A glycine sits at the very tip of MoaD, and in this protein family it carries the sulfur used to build the molybdenum cofactor. Our target is molybdopterin synthase subunit MoaD from Actinomycetes, and the design is an 88-residue minibinder. All the structures and binding outcomes here come from computation, and none is a laboratory measurement.

The target sequence: MPKIFVPTIMRKHTANQSAVEVAGSTVSEAIDNLLVSYPTVGELLRGSDGRLRAYLNVFVNGDDIRGLDGEQTGLTEKDEVLVLPAMAGG

The starting binder: SKRYAADMSDVEKMPEKMKKKVLKNIIKLIKEYAEENGLDPDDESIRIIVVFKDGKTIEMPFKEFLEKALDKFANVGNLTFILEYDED

The predicted pose of the binder on its target:
């Protein structure tokens, strides 16, 4: 199964796991399955419109999905997905 | 002042090759953000604050970060990088 690495600030919502193995053939499916298993982390990842929150950067094997197919980026069983927040503030 | 923060706090357990690749992309994100906001890397008032897992911080000019961060932080997991600059 692909692994989703969650940021430290979300780790309490994944039973203190830094990485969670989830089924999914796309980033979108893997995140949806993560939300089924850990609903509170899912709400941190997706807004009320069902999309990834704009402040999150998602990488598949270190490649930013914005340079790939976005949430429809394909995953294999060996792939590693990293979710990192990046926020502007003042 | 304004800040842009990128968090690498969960890369510690990733393969080393993946850590370096993620770090390259984080540097690119910070660089792209700076370009979009008209920030000149040669402006020494623009700072990167690096926050380590234990809460310690170091600070460097943005230019130094762009030149040296890949080598300096390639083997370090659990970092947060904060780009800090003035609005003017």
């Amino acid at each position: 199964m692909p692994k989703i690495f969650v940021p430290t600030i979300m780790r309490k919502h994944t039973a203190n796991q830094s990485a969670v193995e989830v089924a999914g053939s796309t980033v979108s499916e893997a995140i949806d399955n993560l939300l089924v298993s850990y609903p509170t982390v899912g709400e941190l990842l997706r807004g009320s419109d069902g999309r990834l929150r704009a402040y999150l950067n998602v990488f598949v094997n270190g490649d930013d999905i914005r340079g790939l197919d976005g949430e429809q980026t394909g995953l294999t069983e060996k792939d590693e997905v990293l979710v990192l927040p990046a926020m502007a503030g003042g | 002042s304004k800040r842009y923060a990128a968090d690498m706090s969960d890369v510690e357990k990733m393969p080393e090759k993946m850590k370096k690749k993620v770090l390259k992309n984080i540097i690119k994100l910070i660089k792209e953000y700076a370009e979009e906001n008209g920030l000149d890397p040669d402006d020494e008032s623009i700072r990167i604050i690096v926050v380590f897992k234990d809460g310690k911080t170091i600070e460097m000019p943005f230019k130094e970060f762009l030149e040296k961060a890949l080598d300096k932080f390639a083997n370090v997991g659990n970092l947060t990088f904060i780009l800090e600059y003035d609005e003017d």

Each round makes mutations in the incumbent, the best binder so far, and compares the result against it. Mutated positions always belong to the binder. At the outset, the model cannot place the binder on the target with any confidence.

Q: Is predicted binding tighter or looser after S to G at position 1 and V to R at position 11?

A: Looser. The first mutation makes the start of the binder's first strand more flexible, and the second puts a long, positive side chain in the loop that follows. Neither version docks convincingly, so there are no contacts to explain the drop. The starting design stays.

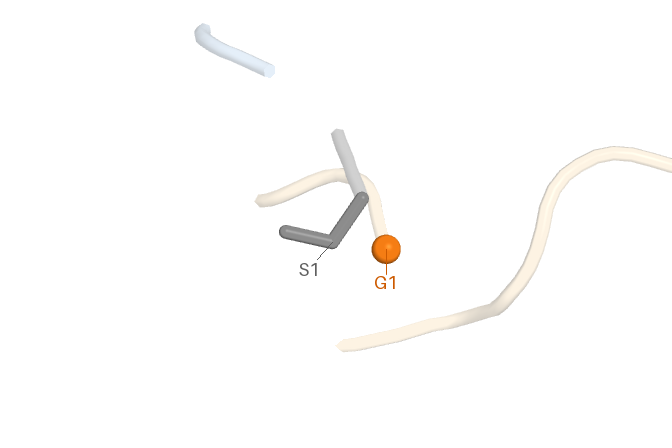
S to G at position 1, with no target residue near enough to draw; in the close-ups, old side chains are gray, new ones orange and target residues blue. In every panel, a dashed line is a polar contact in that particular model; a bond that most other predictions lack is treated as absent in the text.

Q: Is predicted binding gained or reduced with K to D at position 21 and L to N at position 29?

A: Reduced. Both positions lie in the binder's first helix, where one mutation reverses a charge and the other trades a greasy side chain for a polar one. Aspartate and asparagine are poor helix formers, which may matter, but there is still no reliable pose to inspect. Both are dropped.

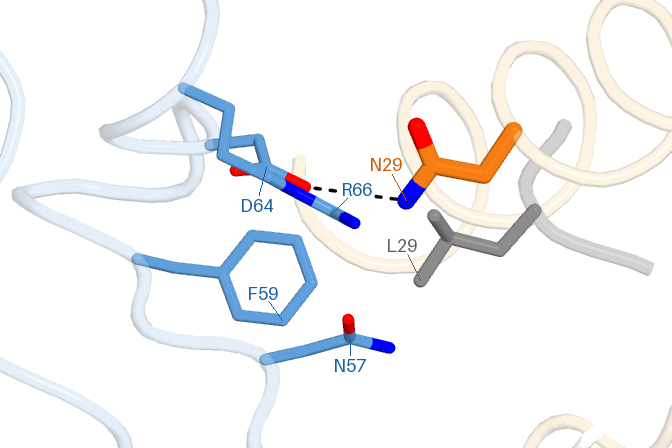
L to N at position 29, with target residues N57, F59, D64 and R66.

Q: Do Y to K at position 4 and M to V at position 14 make this a weaker binder in the model?

A: No, binding is about the same. The strand swaps an aromatic ring for a charge and the loop gets a shorter hydrophobic residue, yet the binder remains without a definite position on the target. The incumbent stands.

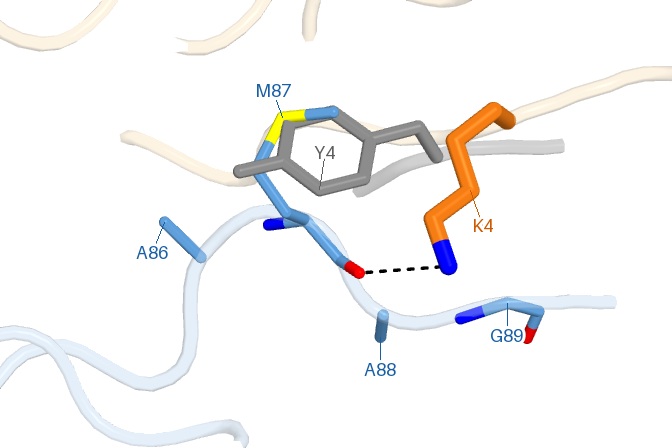
Y to K at position 4, beside target residues A86 through G89.

Q: What is the predicted binding consequence of D to M at position 7 and L to M at position 29?

A: Negligible. A flexible methionine replaces an acid in the strand and a leucine in the helix. The docking is uncertain both before and after, so we learn little about either position, and neither mutation is kept.

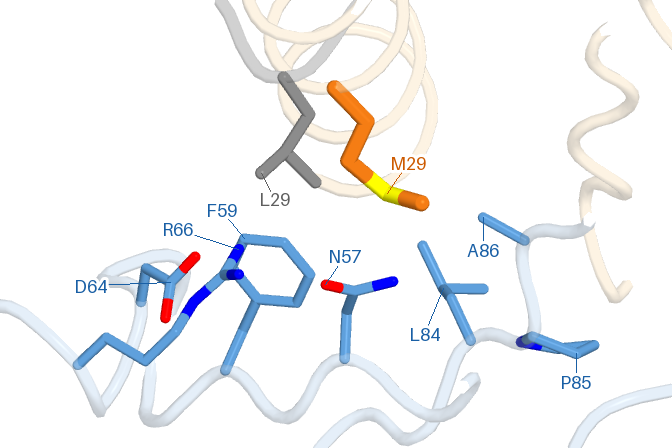
L to M at position 29, with target residues including N57, F59, D64 and L84.

Q: Does the model expect tighter or looser binding after R to Q at position 3 and A to S at position 5?

A: Tighter. A credible pose appears, with the binder's first strand lying along the target's tail. Binder Q3 makes a backbone-to-backbone hydrogen bond with target G89, and binder S5 makes one with target M87, the way neighboring strands pair in a sheet.

Since these are main-chain bonds, the new side chains probably help indirectly, perhaps by favoring this alignment. We cannot split the credit between them, and both go into the new incumbent.

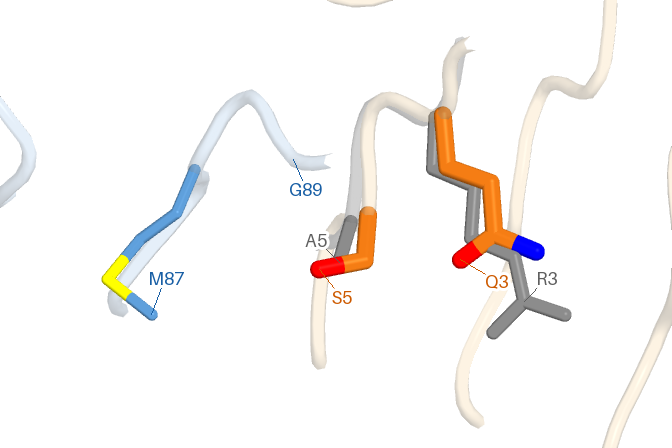
R to Q at position 3 and A to S at position 5, with target residues M87 and G89.

Q: Is computed binding gained or reduced with D to Y at position 7 and K to G at position 13?

A: Reduced, and by a lot. In the incumbent, D7 only grazes target L84 and P85, while K13 in the loop has no lasting contact. The variant no longer docks reliably, which such thin contacts don't explain. Glycine may loosen the loop, but this round cannot separate that from the effect of the tyrosine. The pair is discarded.

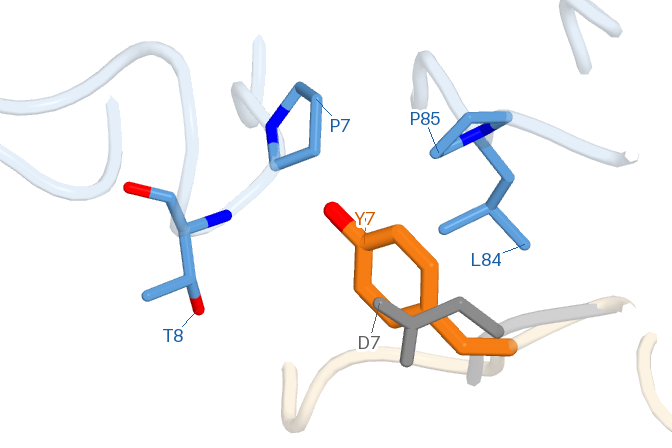
D to Y at position 7, with the designs superimposed beside target residues P7, T8, L84 and P85.

Q: Do S to V at position 1 and V to L at position 22 weaken predicted binding?

A: Yes, it is weaker. Binder S1 just brushes target G90, and binder V22 rests against target L82 from the helix. With the mutations, the pose becomes uncertain. Leucine reaches farther than valine and could crowd that spot, though the change at the chain's end may also contribute. The incumbent stays.

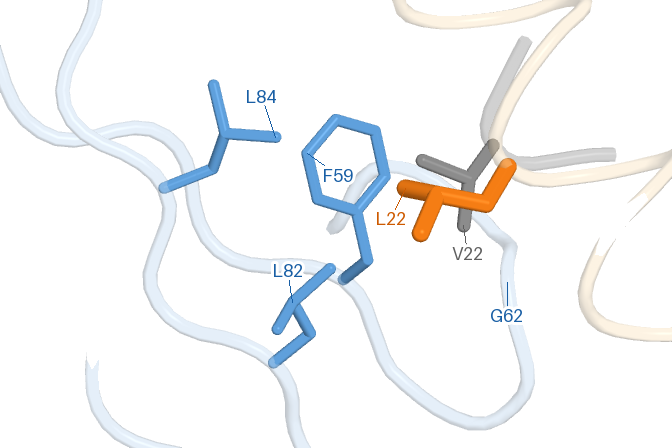
V to L at position 22, with target residues F59, G62, L82 and L84.

Q: What verdict sums up the predicted effect of A to F at position 6, D to Y at position 10 and M to Q at position 14?

A: Decline, and a steep one. Binder A6 sits lightly by target P85 and A86, but the two loop residues do more. D10 hydrogen-bonds to target T8 and forms a salt bridge with target R11, while M14 packs against target F5 and L82.

Tyrosine cannot supply the negative charge, and glutamine is a polar substitute on a greasy patch. Either could account for the model no longer settling on a pose, as could the added bulk at position 6. None is kept.

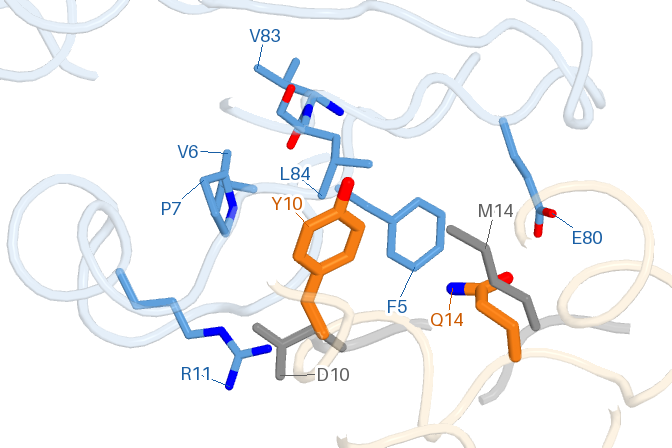
D to Y at position 10 and M to Q at position 14, with target residues including F5, P7, R11 and L84.

Q: Is modelled binding tighter or looser after K to R at position 2, D to N at position 7 and E to N at position 32?

A: Looser. Binder K2 and D7 make only glancing contact with the target's last strand, whereas E32 in the helix forms a salt bridge with target R66. Removing that charge is one plausible cost, but the variant has no dependable pose in which to check. The incumbent holds.

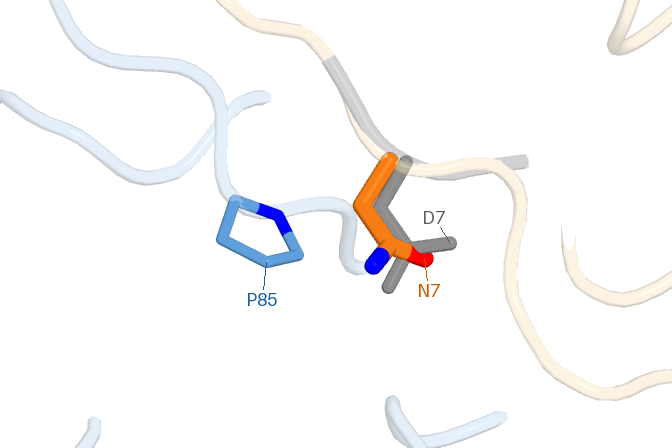
D to N at position 7, next to target residue P85.

Q: Is predicted binding gained or reduced with D to Y at position 7, I to L at position 26 and L to I at position 29?

A: Gained. Where the aspartate hardly reached the target, binder Y7 packs against target P85 and M87 and makes a backbone hydrogen bond with P85. Binder L26 settles onto target F59 and L84, where isoleucine only skimmed L84. Position 29 keeps its contact with target N57.

Elsewhere, binder K13 gains a hydrogen bond to target S18, while binder D10 loses its bonds to target T8 and binder E32 its bridge to target R66. Better hydrophobic packing seems to outweigh those losses, and all three mutations carry forward. This same tyrosine was part of an earlier loss, so a mutation's companions matter.

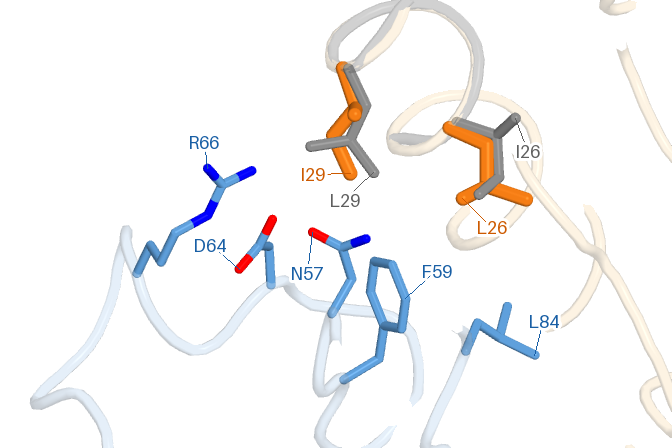
I to L at position 26 and L to I at position 29, with target residues N57, F59, D64, R66 and L84.

Q: Do S to A at position 9 and M to R at position 18 make a weaker binder, by prediction?

A: Yes, much weaker. Binder S9 lightly touches target P7, T8, L82 and L84, and binder M18 packs against target N61 and E80. Arginine might look like a natural partner for E80, but the variant loses its defined pose. Perhaps the spot needs methionine's uncharged packing, though the alanine could share the blame. Both are left behind.

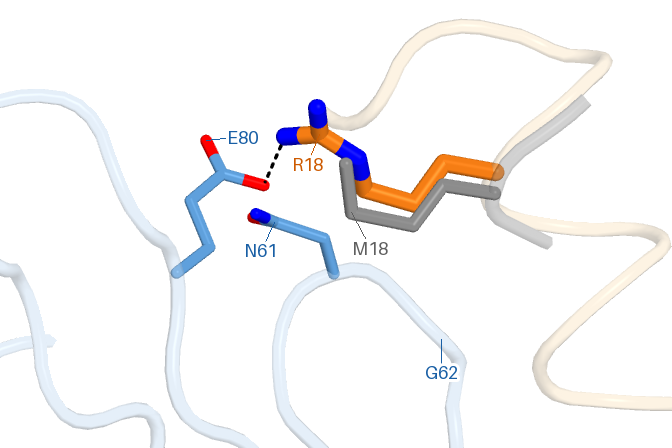
M to R at position 18, with target residues N61, G62 and E80.

Q: What happens to predicted binding with M to W at position 14 and N to H at position 25?

A: Decline, a large one. Binder M14 lies on target F5 and L82, and binder N25 packs on target F59 while hydrogen-bonding to the backbone of target G62. Both replacements bring larger, rigid rings, and the docking turns unreliable. Crowding at one or both sites is a reasonable guess. The incumbent stays.

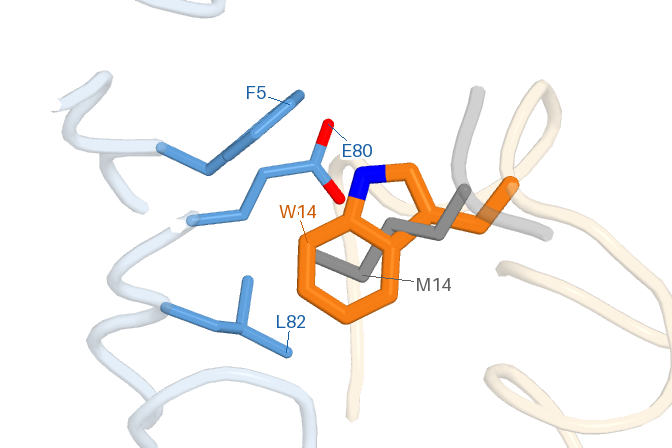
M to W at position 14, with the designs superimposed beside target residues F5, E80 and L82.

Q: Is expected binding tighter or looser after S to I at position 5, N to S at position 25 and A to G at position 34?

A: Tighter. Binder I5 keeps the backbone bond to target M87, and binder S25 does what asparagine did at target F59 and G62 with a smaller side chain. Position 34, in the helix, stays clear of the target.

The contacts shift elsewhere. Binder D10 regains its hydrogen bonds to target T8 and packs against it, while binder Y4, K13 and L26 let go of target M87, S18 and L84, respectively. The binder may be seated a little differently, but the contacts don't single out a cause. All three mutations join the incumbent.

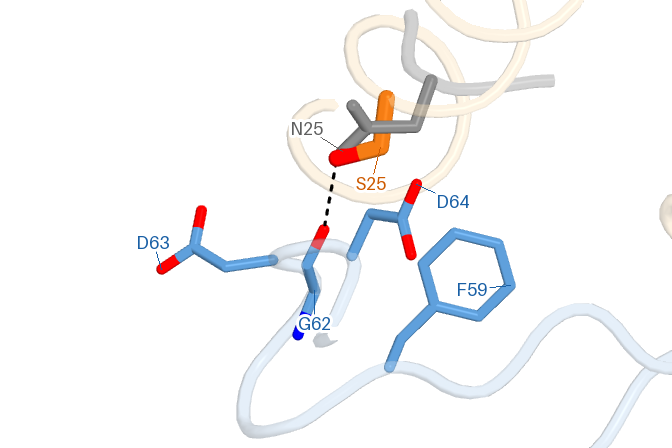
N to S at position 25, with target residues F59, G62, D63 and D64.

Q: Is modelled binding gained or reduced with S to Y at position 1, M to E at position 18 and Y to W at position 33?

A: Sharply reduced. Binder S1 and Y33 have only slight contact with target G90 and A88, while binder M18 packs on target N61. The variant cannot be placed with confidence. Glutamate near the target's acidic E80 could be repelled, but a positive charge at position 18 also came with a big loss, so an uncharged side chain may simply suit it better. The incumbent is unchanged.

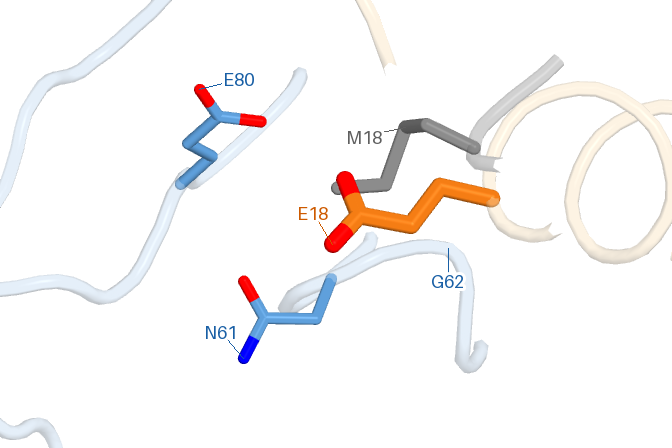
M to E at position 18, with target residues N61, G62 and E80.

Q: Do K to L at position 21, S to R at position 25 and I to L at position 29 weaken binding in the model?

A: Yes, greatly. All three sit on the helix face that meets the target. Binder K21 forms a salt bridge with target D63, hydrogen-bonds to the backbone of target N61 and packs on target G62. Binder S25 lies against target F59 and G62, and binder I29 against target N57, F59 and D64.

No trustworthy pose survives. Leucine cannot make the lysine's polar bonds, and arginine may be too large where serine and asparagine both fit. Leucine at position 29 worked in earlier incumbents, making it a less likely culprit. All are dropped.

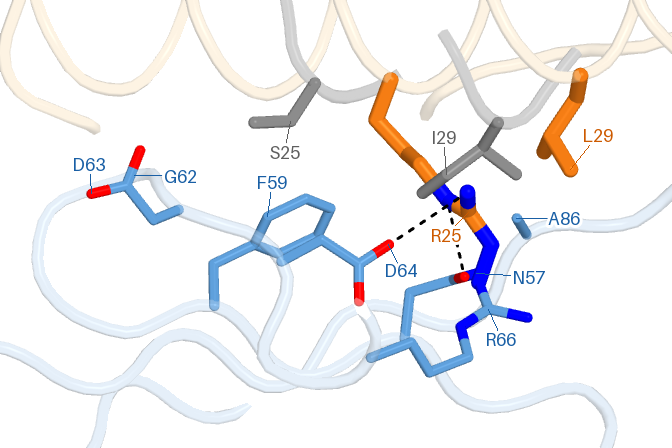
S to R at position 25 and I to L at position 29, with target residues including N57, F59, G62 and D64.

Q: What verdict describes the predicted consequence of S to V at position 9 and V to F at position 11?

A: Improvement. Binder V11 scarcely reached target L82, but F11 spreads its ring across target F5, V6, P7, L82, V83 and L84. Position 9 brushes target L84 both before and after. Covering that hydrophobic patch is the likeliest source of the gain, although the phenylalanine is not tested alone.

The strand pairing shifts too. The backbone bond to target G89 passes from binder Q3 to Y4, which leaves target A86. Binder I5 gives up its bond to target M87 and packs on target A86 and A88. This variant becomes the incumbent.

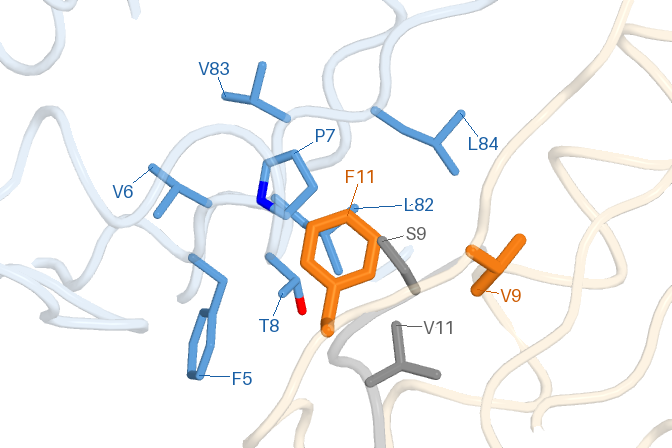
S to V at position 9 and V to F at position 11, with the designs superimposed beside target residues including F5, P7, L82 and L84.

Q: Is computed binding tighter or looser after F to M at position 11 and L to E at position 26?

A: Far looser. Methionine is hydrophobic but lacks the broad, flat face that binder F11 lays on the patch around target F5 and L82. Binder L26 only skims target F59 and L84, yet glutamate there would put a charge next to greasy side chains. Either could explain why the pose dissolves, and neither is kept.

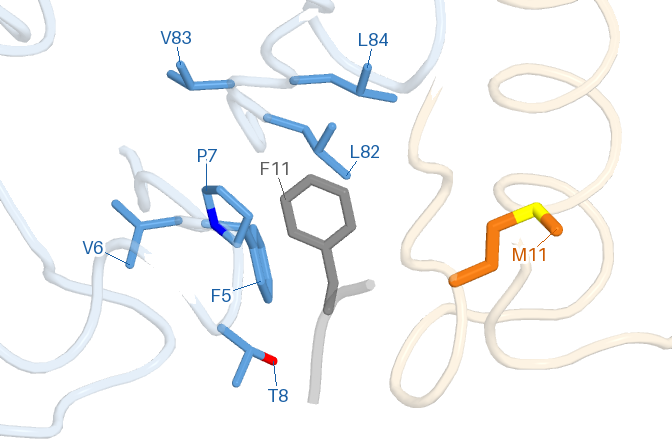
F to M at position 11, with the designs superimposed beside target residues including F5, P7, L82 and L84.

Q: Is predicted binding gained or reduced with V to A at position 9, K to L at position 21 and V to I at position 22?

A: Heavily reduced. This variant still docks, so we can see what changes. Binder L21 packs on target N61 and G62 but lacks the lysine's hydrogen bond to N61 and its salt bridge with target D63. Binder A9 loses its light touch on target L84.

Binder I22 now packs on target L82, and binder L26 on target L84, but binder I5, F11 and M18 slip off target A86, F5 and N61, respectively. The added packing apparently cannot pay for these losses. The lysine's removal is a strong suspect, since it features in other losing rounds, and the incumbent stays.

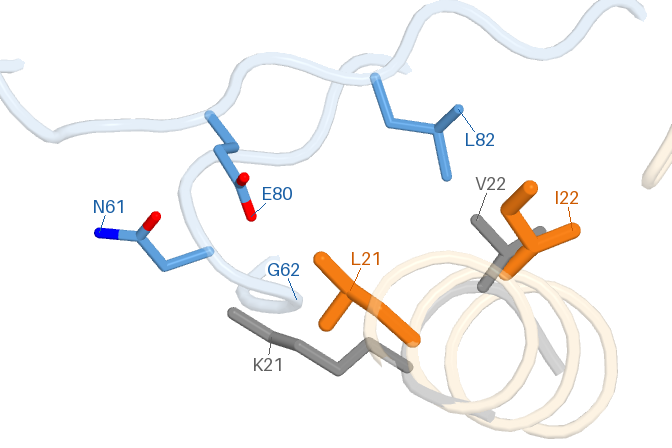
K to L at position 21 and V to I at position 22, with the designs superimposed beside target residues N61, G62, E80 and L82.

The best design overall is the one from the round that introduced V9 and F11. It also carries Q3, I5, Y7, S25, L26, I29 and G34. Its predicted binding is far better than the starting design's, and the model is confident in its interface.

The final binder: SKQYIAYMVDFEKMPEKMKKKVLKSLIKIIKEYGEENGLDPDDESIRIIVVFKDGKTIEMPFKEFLEKALDKFANVGNLTFILEYDED

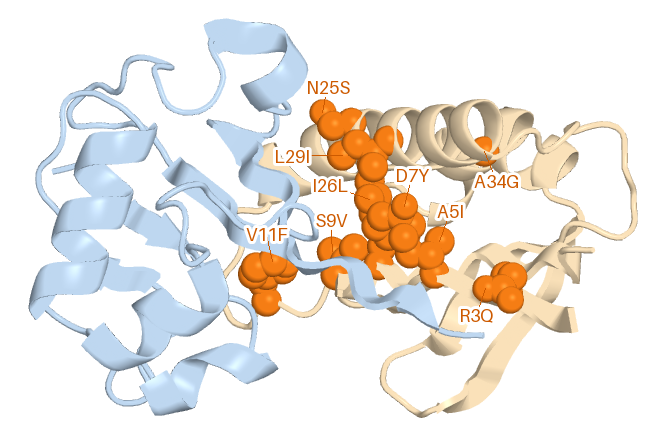
The final complex, with the target in pale blue, the binder in pale orange and side chains that differ from the start as orange spheres.

So what does MoaD want? The predictions favor a binder strand paired with the target's tail, with backbone bonds from binder Y4 and A6 to target G89 and M87. Hydrophobic side chains at binder positions 5, 7 and 8 pack along that same stretch, from target L84 to A88.

In the loop, they favor an aromatic ring at position 11 over the target's F5, P7, L82 and L84 patch, with binder M14, P15 and M18 packing nearby. At the edge, binder D10 hydrogen-bonds to target T8 and binder E12 pairs with target R11. On the helix, they favor lysine at position 21 for target D63 and N61, a small polar residue at 25 for target F59 and G62, and a branched hydrophobic one at 29 against target N57, F59 and D64.

The predictions argue against a charge at positions 18 or 26, extra bulk at 14 or 25, and giving up D10, F11 or K21. Every mutation here arrives with companions, so each of these preferences is an inference from combined changes.